# Shaping a nanobody against a spider DUF7041 protein

The target was a DUF7041 domain-containing protein from Entelegynae, a large group of spiders. The sequence used here may represent just one domain of it.

Target sequence: MEEVSEVKIPAFTPSDPSMWFTMLESTFEIAVPKPITTFRTKYNHCFVSLPSETAMSVRDIIISPEKTDPYAQLKSEIISRCGENKTQELLVGEQHLDR

The site was mostly helical. It combined a hydrophobic face (Phe47, Val48, Met56, Ile62 and Ile63) with polar Arg40, Asn44 and Arg59, and a loop containing Pro65. The binder was a 121-residue nanobody, numbered straight along its chain rather than by an antibody scheme.

Starting nanobody: QVQLVESGGGLVQAGGSLRLSCAASGYTSSTLIYGWFRQAPGKEREGVAAMILFLDLPLYADSVKGRFTISRDKGKNTVYLQMDSLKPEDTATYYCAANTSRGGLFDYDQWGQGTQVTVSS

All structures and binding effects described here were computed, not measured. Each mutant was built from, and compared with, the best design up to that point, called the working design.

## The hydrophobic face and its surroundings

The short version for L59Q/N99Q: likely much worse binding. In CDR2, Leu59 had nestled among the target's Met56, Arg59, Ile62 and Ile63, while CDR3's Asn99 had hydrogen-bonded to its Arg40. The mutant had no reliable pose. A polar amide in Leu59's greasy surroundings was a plausible cause, but the longer side chain at 99 could also have contributed.

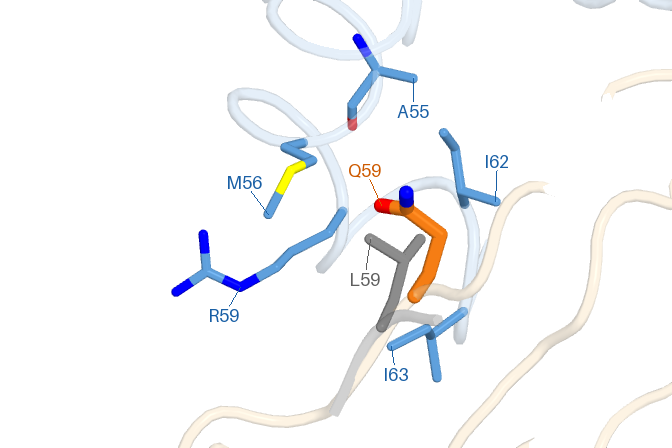
L59Q near target Met56, Arg59, Ile62 and Ile63, with the old side chain gray, the new one orange and the target's residues blue. These views use one predicted model apiece and draw its polar contacts as dashes; the text goes by what most predictions agree on, which may be fewer bonds.

With F54Y, the binder's predicted hold on the target loosened sharply. Phe54, in CDR2, had rested against the target's Phe47 and Val48, and the tyrosine version could not be placed with confidence. Tyrosine adds only a hydroxyl at the ring's tip, so this spot may have lacked room for the extra length.

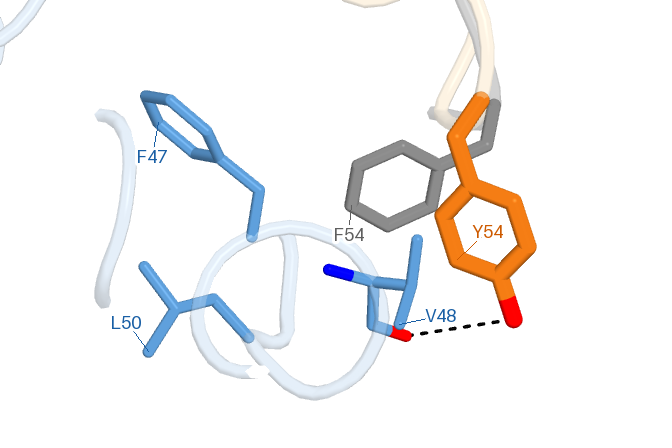
F54Y beside target Phe47, Val48 and Leu50.

Swapped into the working design, L32Q/G103E badly impaired predicted binding. CDR1's Leu32 had leaned on the target's Phe47, and CDR3's Gly103 had only grazed its Arg40. No dependable complex emerged. Either losing a nonpolar contact or giving up glycine's flexibility could have been responsible.

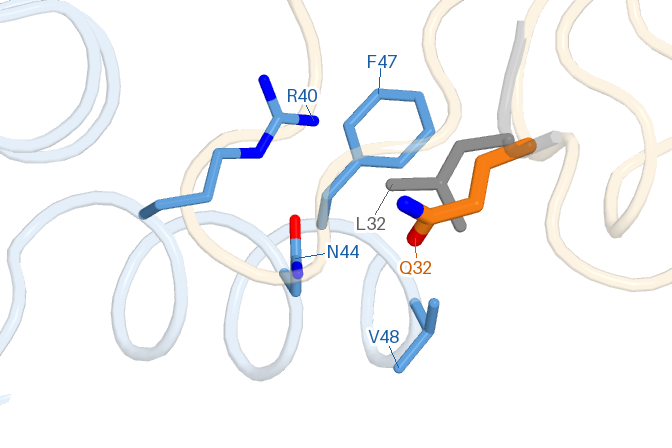
L32Q, laid onto the earlier design's pose, near target Asn44, Phe47 and Val48.

For N99L/D107E, both in CDR3, the forecast was much weaker binding. Asn99 had hydrogen-bonded to the target's Arg40, as had Asp107 through a backbone contact, and Asp107 had also lain against its Pro65 and Pro70. The mutant's placement was uncertain. Leucine cannot make a side-chain hydrogen bond and glutamate needs more room than aspartate, but their effects could not be separated.

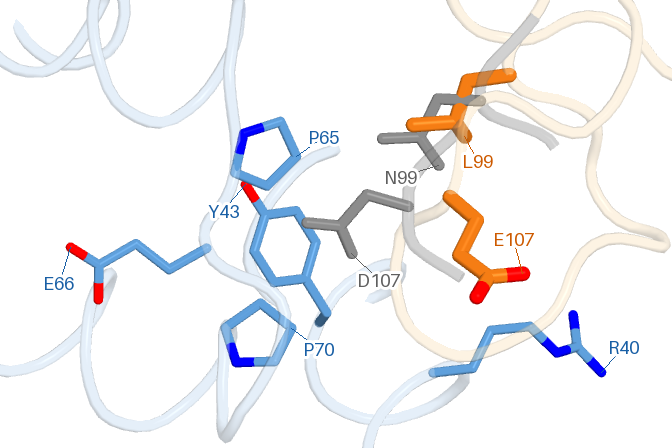
N99L/D107E near target Arg40, Tyr43, Pro65 and Pro70.

With L59F, the modelled grip slackened greatly. Leucine's fit against the target's Met56, Arg59, Ile62 and Ile63 gave way to no trustworthy pose. Since phenylalanine is also hydrophobic, shape seemed to matter here: a broad, rigid ring may not fit where a branched chain did.

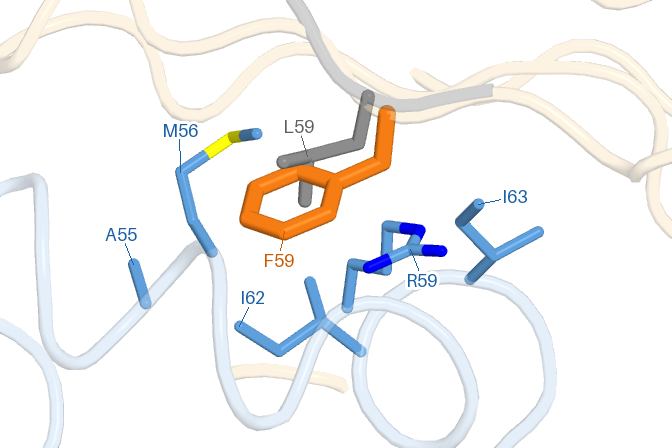
L59F, laid onto the earlier design's pose, among target Met56, Arg59, Ile62 and Ile63.

Introducing L57R was predicted to damage binding severely. This CDR2 leucine had covered the target's Ser52 and Met56, and with arginine the model found no convincing arrangement. A long, charged side chain was probably a poor partner for that uncharged patch.

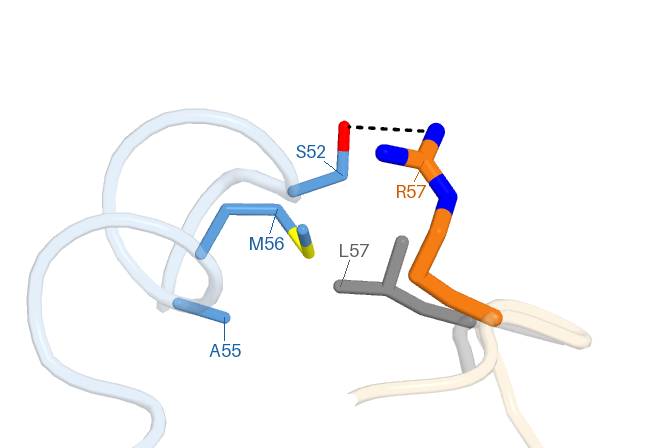
L57R beside target Ser52, Ala55 and Met56.

The verdict on L59Y: likely far worse binding. Once more, the seat formed by the target's Met56, Arg59, Ile62 and Ile63 lost its leucine, and the pose became unreliable. Together with phenylalanine, this suggested that the space was too tight for an aromatic ring.

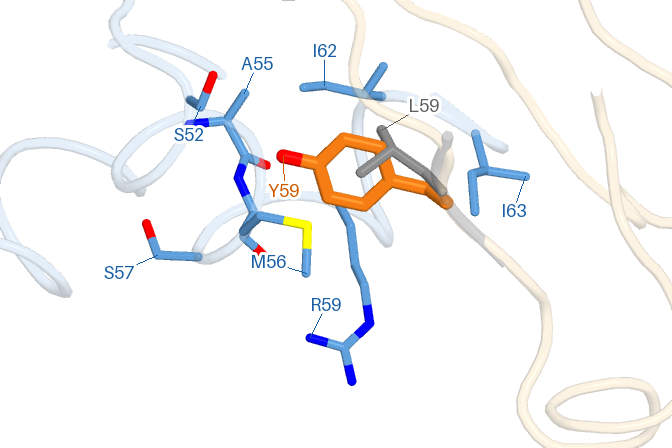
L59Y, laid onto the earlier design's pose, near target Met56, Arg59, Ile62 and Ile63.

With F54H, the predicted hold tightened. Histidine preserved phenylalanine's packing against the target's Phe47 and Val48 and added a hydrogen bond to the Val48 backbone. Its compact ring apparently put a polar group within reach of the main chain without tyrosine's extra length. F54H was carried into the working design.

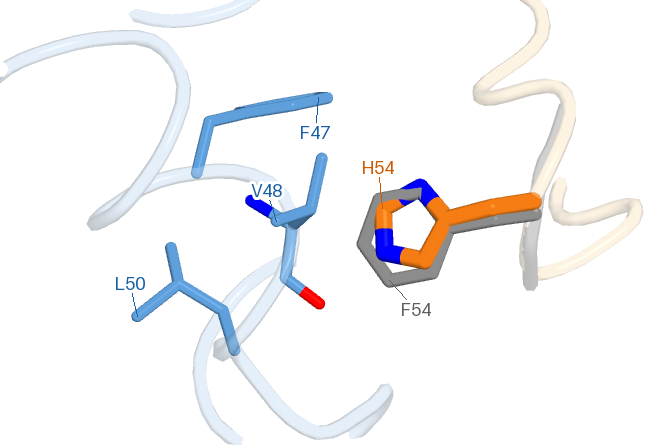
F54H beside target Phe47, Val48 and Leu50.

## CDR3 and the region around Arg40

Placed in the working design, N99S/S101F/F106D/Y108S greatly weakened computed binding. Ser99 and Phe101 only brushed the target's Arg40 and Asn44, where hydrogen bonds had been. Asp106 lost the contact Phe106 had by then made with target Lys67, and Ser108 lost tyrosine's packing on Pro65 and its hydrogen bond to the Ile62 backbone.

The pose shifted. Binder Leu32 gained contact with target Val48, but the unchanged Asp107 let go of Arg40, Pro65 and Pro70. CDR3 seemed to have lost too many supports at once.

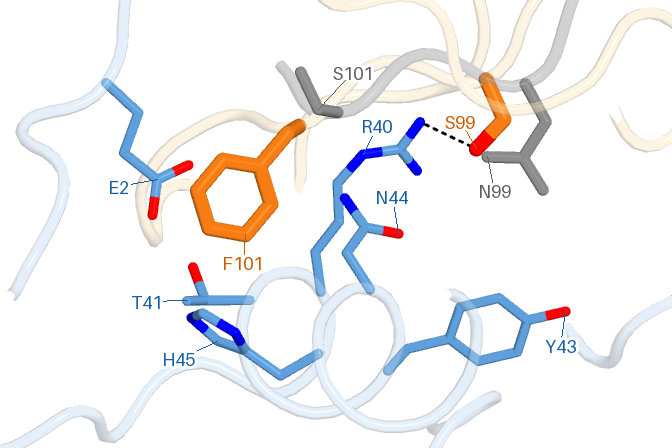
N99S/S101F near target Arg40, Tyr43 and Asn44.

In brief, N99M/R102I/F106E/D107P meant likely better binding. Met99 traded a hydrogen bond to the target's Arg40 for packing against its Tyr43. Glu106 gave up the Lys67 contact and made a backbone hydrogen bond to Arg40. Pro107 kept aspartate's contacts with Arg40, Pro65 and Pro70, while position 102 had no steady partner before or after.

Methionine's flexible nonpolar chain may have suited the aromatic ring, and proline may have stiffened the loop, though this mutant could credit neither individually. All four substitutions were kept.

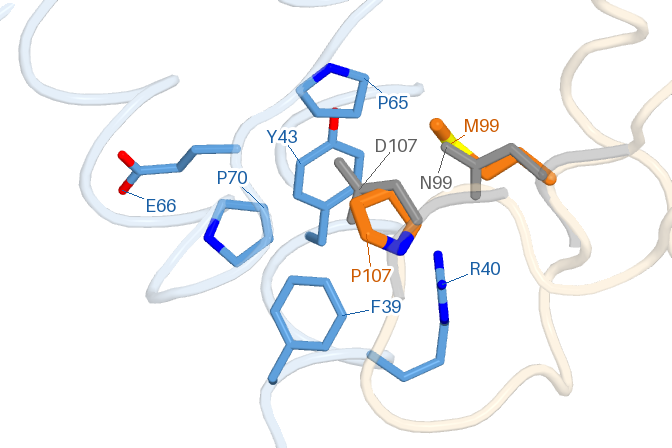
N99M/D107P near target Phe39, Arg40, Tyr43, Pro65 and Pro70.

## Phe47, Phe39 and the flanking loops

With I33A/L105S, the modelled hold grew firmer. Ala33, in CDR1, still touched the target's Phe47, and CDR3's Ser105 skimmed Phe39 as leucine had. The gains came elsewhere: binder Leu32 reached target Val48, Met99 reached Phe47, and Pro107 reached Phe39. Smaller side chains may have let their neighbours settle closer. The pair joined the working design.

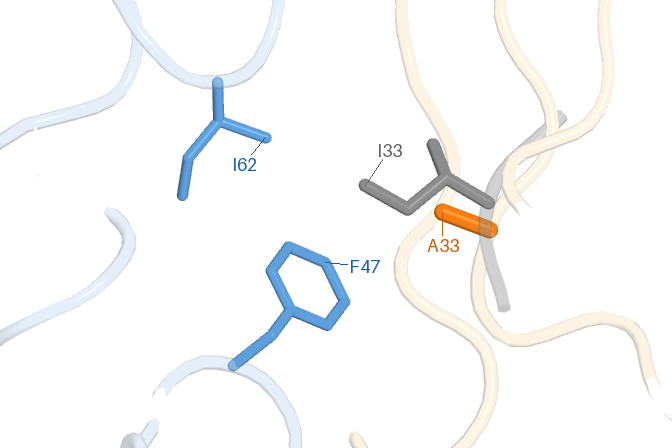
I33A near target Phe47 and Ile62.

Substituting L32Y/H54Y/E106L/P107D cut predicted binding steeply. Leu32 had been lying against the target's Asn44, Phe47 and Val48, and His54 had been hydrogen-bonding to the backbones of Val48 and Leu50. Glu106 and Pro107 had both held Arg40 through backbone bonds. The mutant yielded no credible pose. Tyr54 was a suspect, given its earlier showing, but the other changes could have shared the blame.

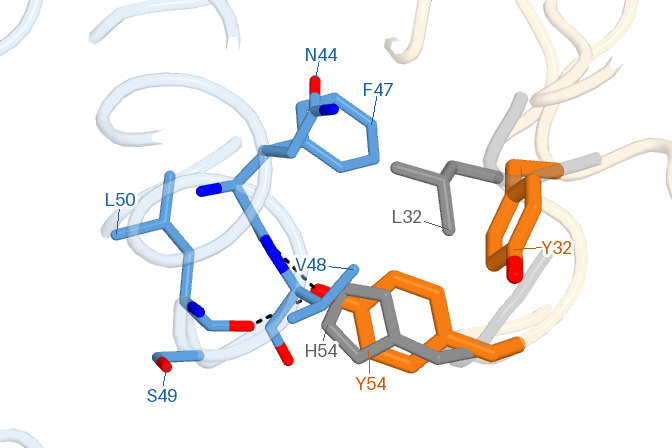
L32Y/H54Y near target Asn44, Phe47, Val48 and Leu50.

The outlook for G103W/S105L/E106L/Y108I: likely much poorer binding. Within CDR3, Gly103 and Ser105 had made only glancing contact with the target's Arg40 and Phe39. Glu106 had bonded to Arg40, and Tyr108 had engaged Ile62 and Pro65. The binder's position was left in doubt. Tryptophan may have crowded the loop, and isoleucine lacked tyrosine's ring and hydroxyl, but neither effect was isolated.

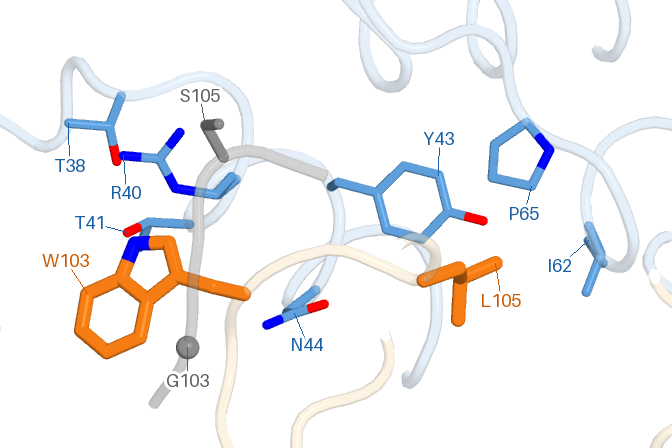
G103W/S105L near target Thr38, Arg40, Tyr43 and Asn44.

## The pocket between Tyr43 and Pro70

With P107W, the expected hold loosened. Tryptophan retained the backbone bond to the target's Arg40 and the packing against Tyr43, Pro65 and Pro70, and it extended to Ile61, Gln73 and Leu74. However, it lost Phe39, and binder Leu32 came away from target Val48. Touching more surface was no advantage, perhaps because the bulky ring disturbed how the rest of the binder sat.

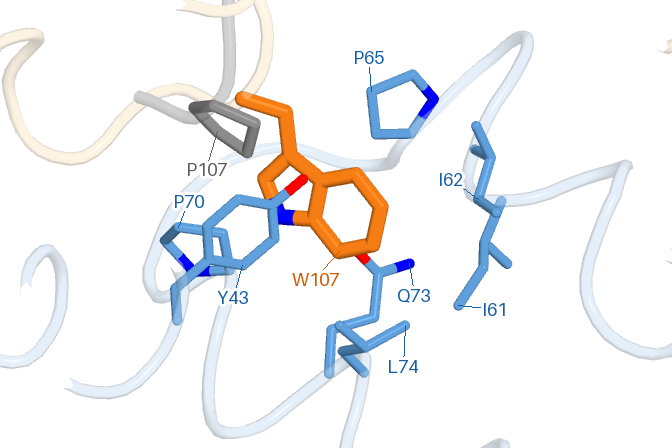
P107W among target Tyr43, Ile61, Pro65, Pro70, Gln73 and Leu74.

Brought into the working design, S101K/P107K heavily reduced predicted binding. Ser101 had made a backbone hydrogen bond to the target's Asn44, and Pro107 had sat among its Phe39, Tyr43, Pro65 and Pro70. No well-defined complex resulted. Added positive charge near target Arg40 could have been unfavorable, as could a lysine in proline's largely nonpolar pocket.

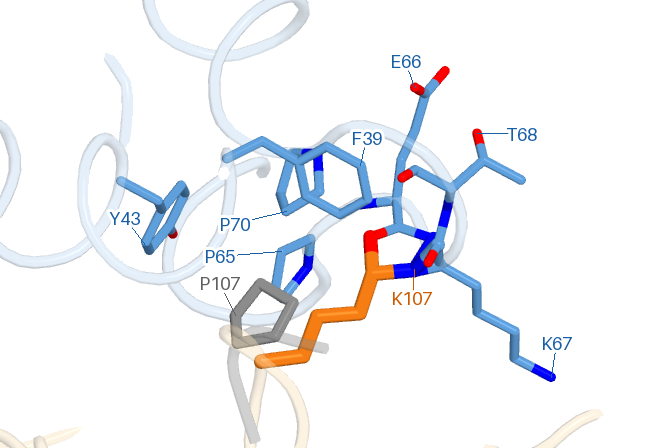
P107K near target Phe39, Tyr43, Pro65 and Pro70.

The upshot of P107D: likely worse binding. Aspartate formed a salt bridge with the target's Arg40 and stayed against Tyr43, Pro65 and Pro70, but lost Phe39. Binder Gly104 gained a backbone bond to Arg40, while Thr100 lost its own and Asp109 lost its salt bridge there. Leu32 also left target Val48.

The new charge pair thus seemed to displace existing interactions. Because this substitution restored the starting residue on its own, it showed that proline was favored in this background.

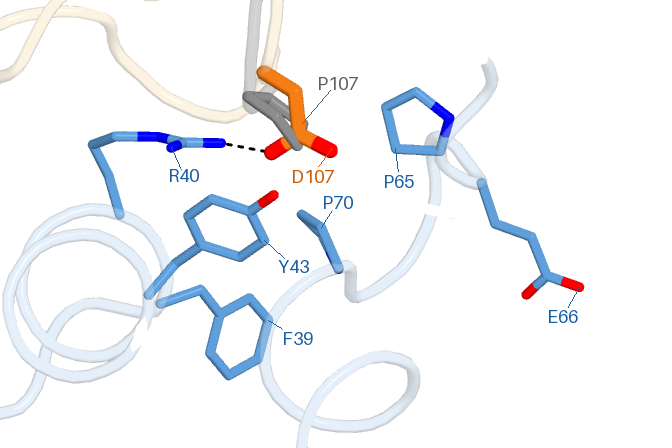
P107D near target Phe39, Arg40, Tyr43, Pro65 and Pro70.

## The rim at Asn44 and Ser52

With L32Y/L57N/S101L/I102V, the computed hold weakened drastically. Tyr32 kept leucine's contacts with the target's Asn44, Phe47 and Val48, and Leu101 kept the backbone bond to Asn44. Val102 lost a faint touch on Arg40, while Gly104 gained a backbone bond to it. Asn57 replaced packing against target Ser52 and Met56 with a hydrogen bond to Ser52.

Uncovering Met56 may have been costly, in line with L57R, but these modest contact changes did not fully explain so large a drop.

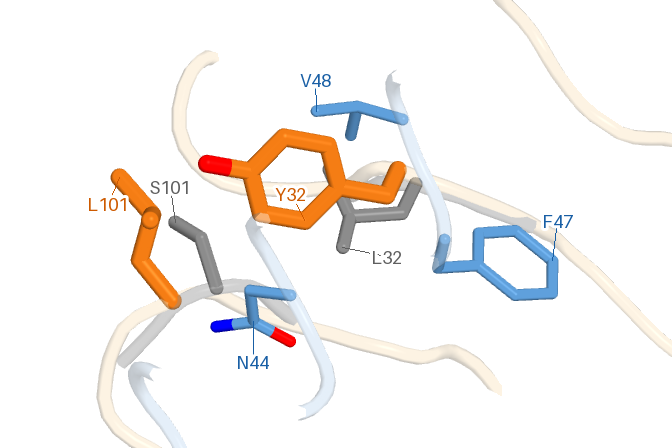
L32Y/S101L beside target Asn44, Phe47 and Val48.

## The complete interface

The best design overall carried I33A/F54H/N99M/R102I/L105S/F106E/D107P. It was predicted to bind far better than the starting nanobody, and its interface was modelled with confidence.

Final nanobody: QVQLVESGGGLVQAGGSLRLSCAASGYTSSTLAYGWFRQAPGKEREGVAAMILHLDLPLYADSVKGRFTISRDKGKNTVYLQMDSLKPEDTATYYCAAMTSIGGSEPYDQWGQGTQVTVSS

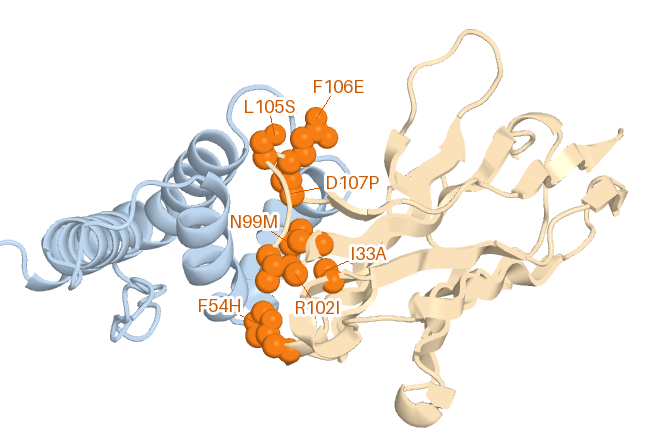
The whole final complex, with the target pale blue, the binder pale orange and side chains that differ from the start shown as orange spheres.

## What this target wants from a binder

Along the hydrophobic face, the predictions favored closely fitting nonpolar side chains. Binder Leu32, Ala33 and Ile52 met the target's Phe47, while Leu57 and Leu59 covered its Met56, with Asp62 pairing with target Arg59 nearby. Position 54 did best with histidine, a small ring able both to pack and to hydrogen-bond to the target's backbone.

In CDR3, they favored proline at 107, tucked among the target's Phe39, Tyr43, Pro65 and Pro70. Met99 against Tyr43 and Phe47, and Tyr108 against Pro65 and the Ile62 backbone, also belonged to the best arrangement, although neither was tested alone. Target Arg40 was held by backbone hydrogen bonds involving binder Thr100, Glu106 and Pro107, and by a salt bridge from Asp109.

The clearest things to avoid were aromatic rings at binder position 59, tyrosine at 54, arginine at 57, and tryptophan or aspartate in place of Pro107. Overall, the predictions favored compact side chains that left their neighbours' contacts intact over extra bulk or an extra charge pair.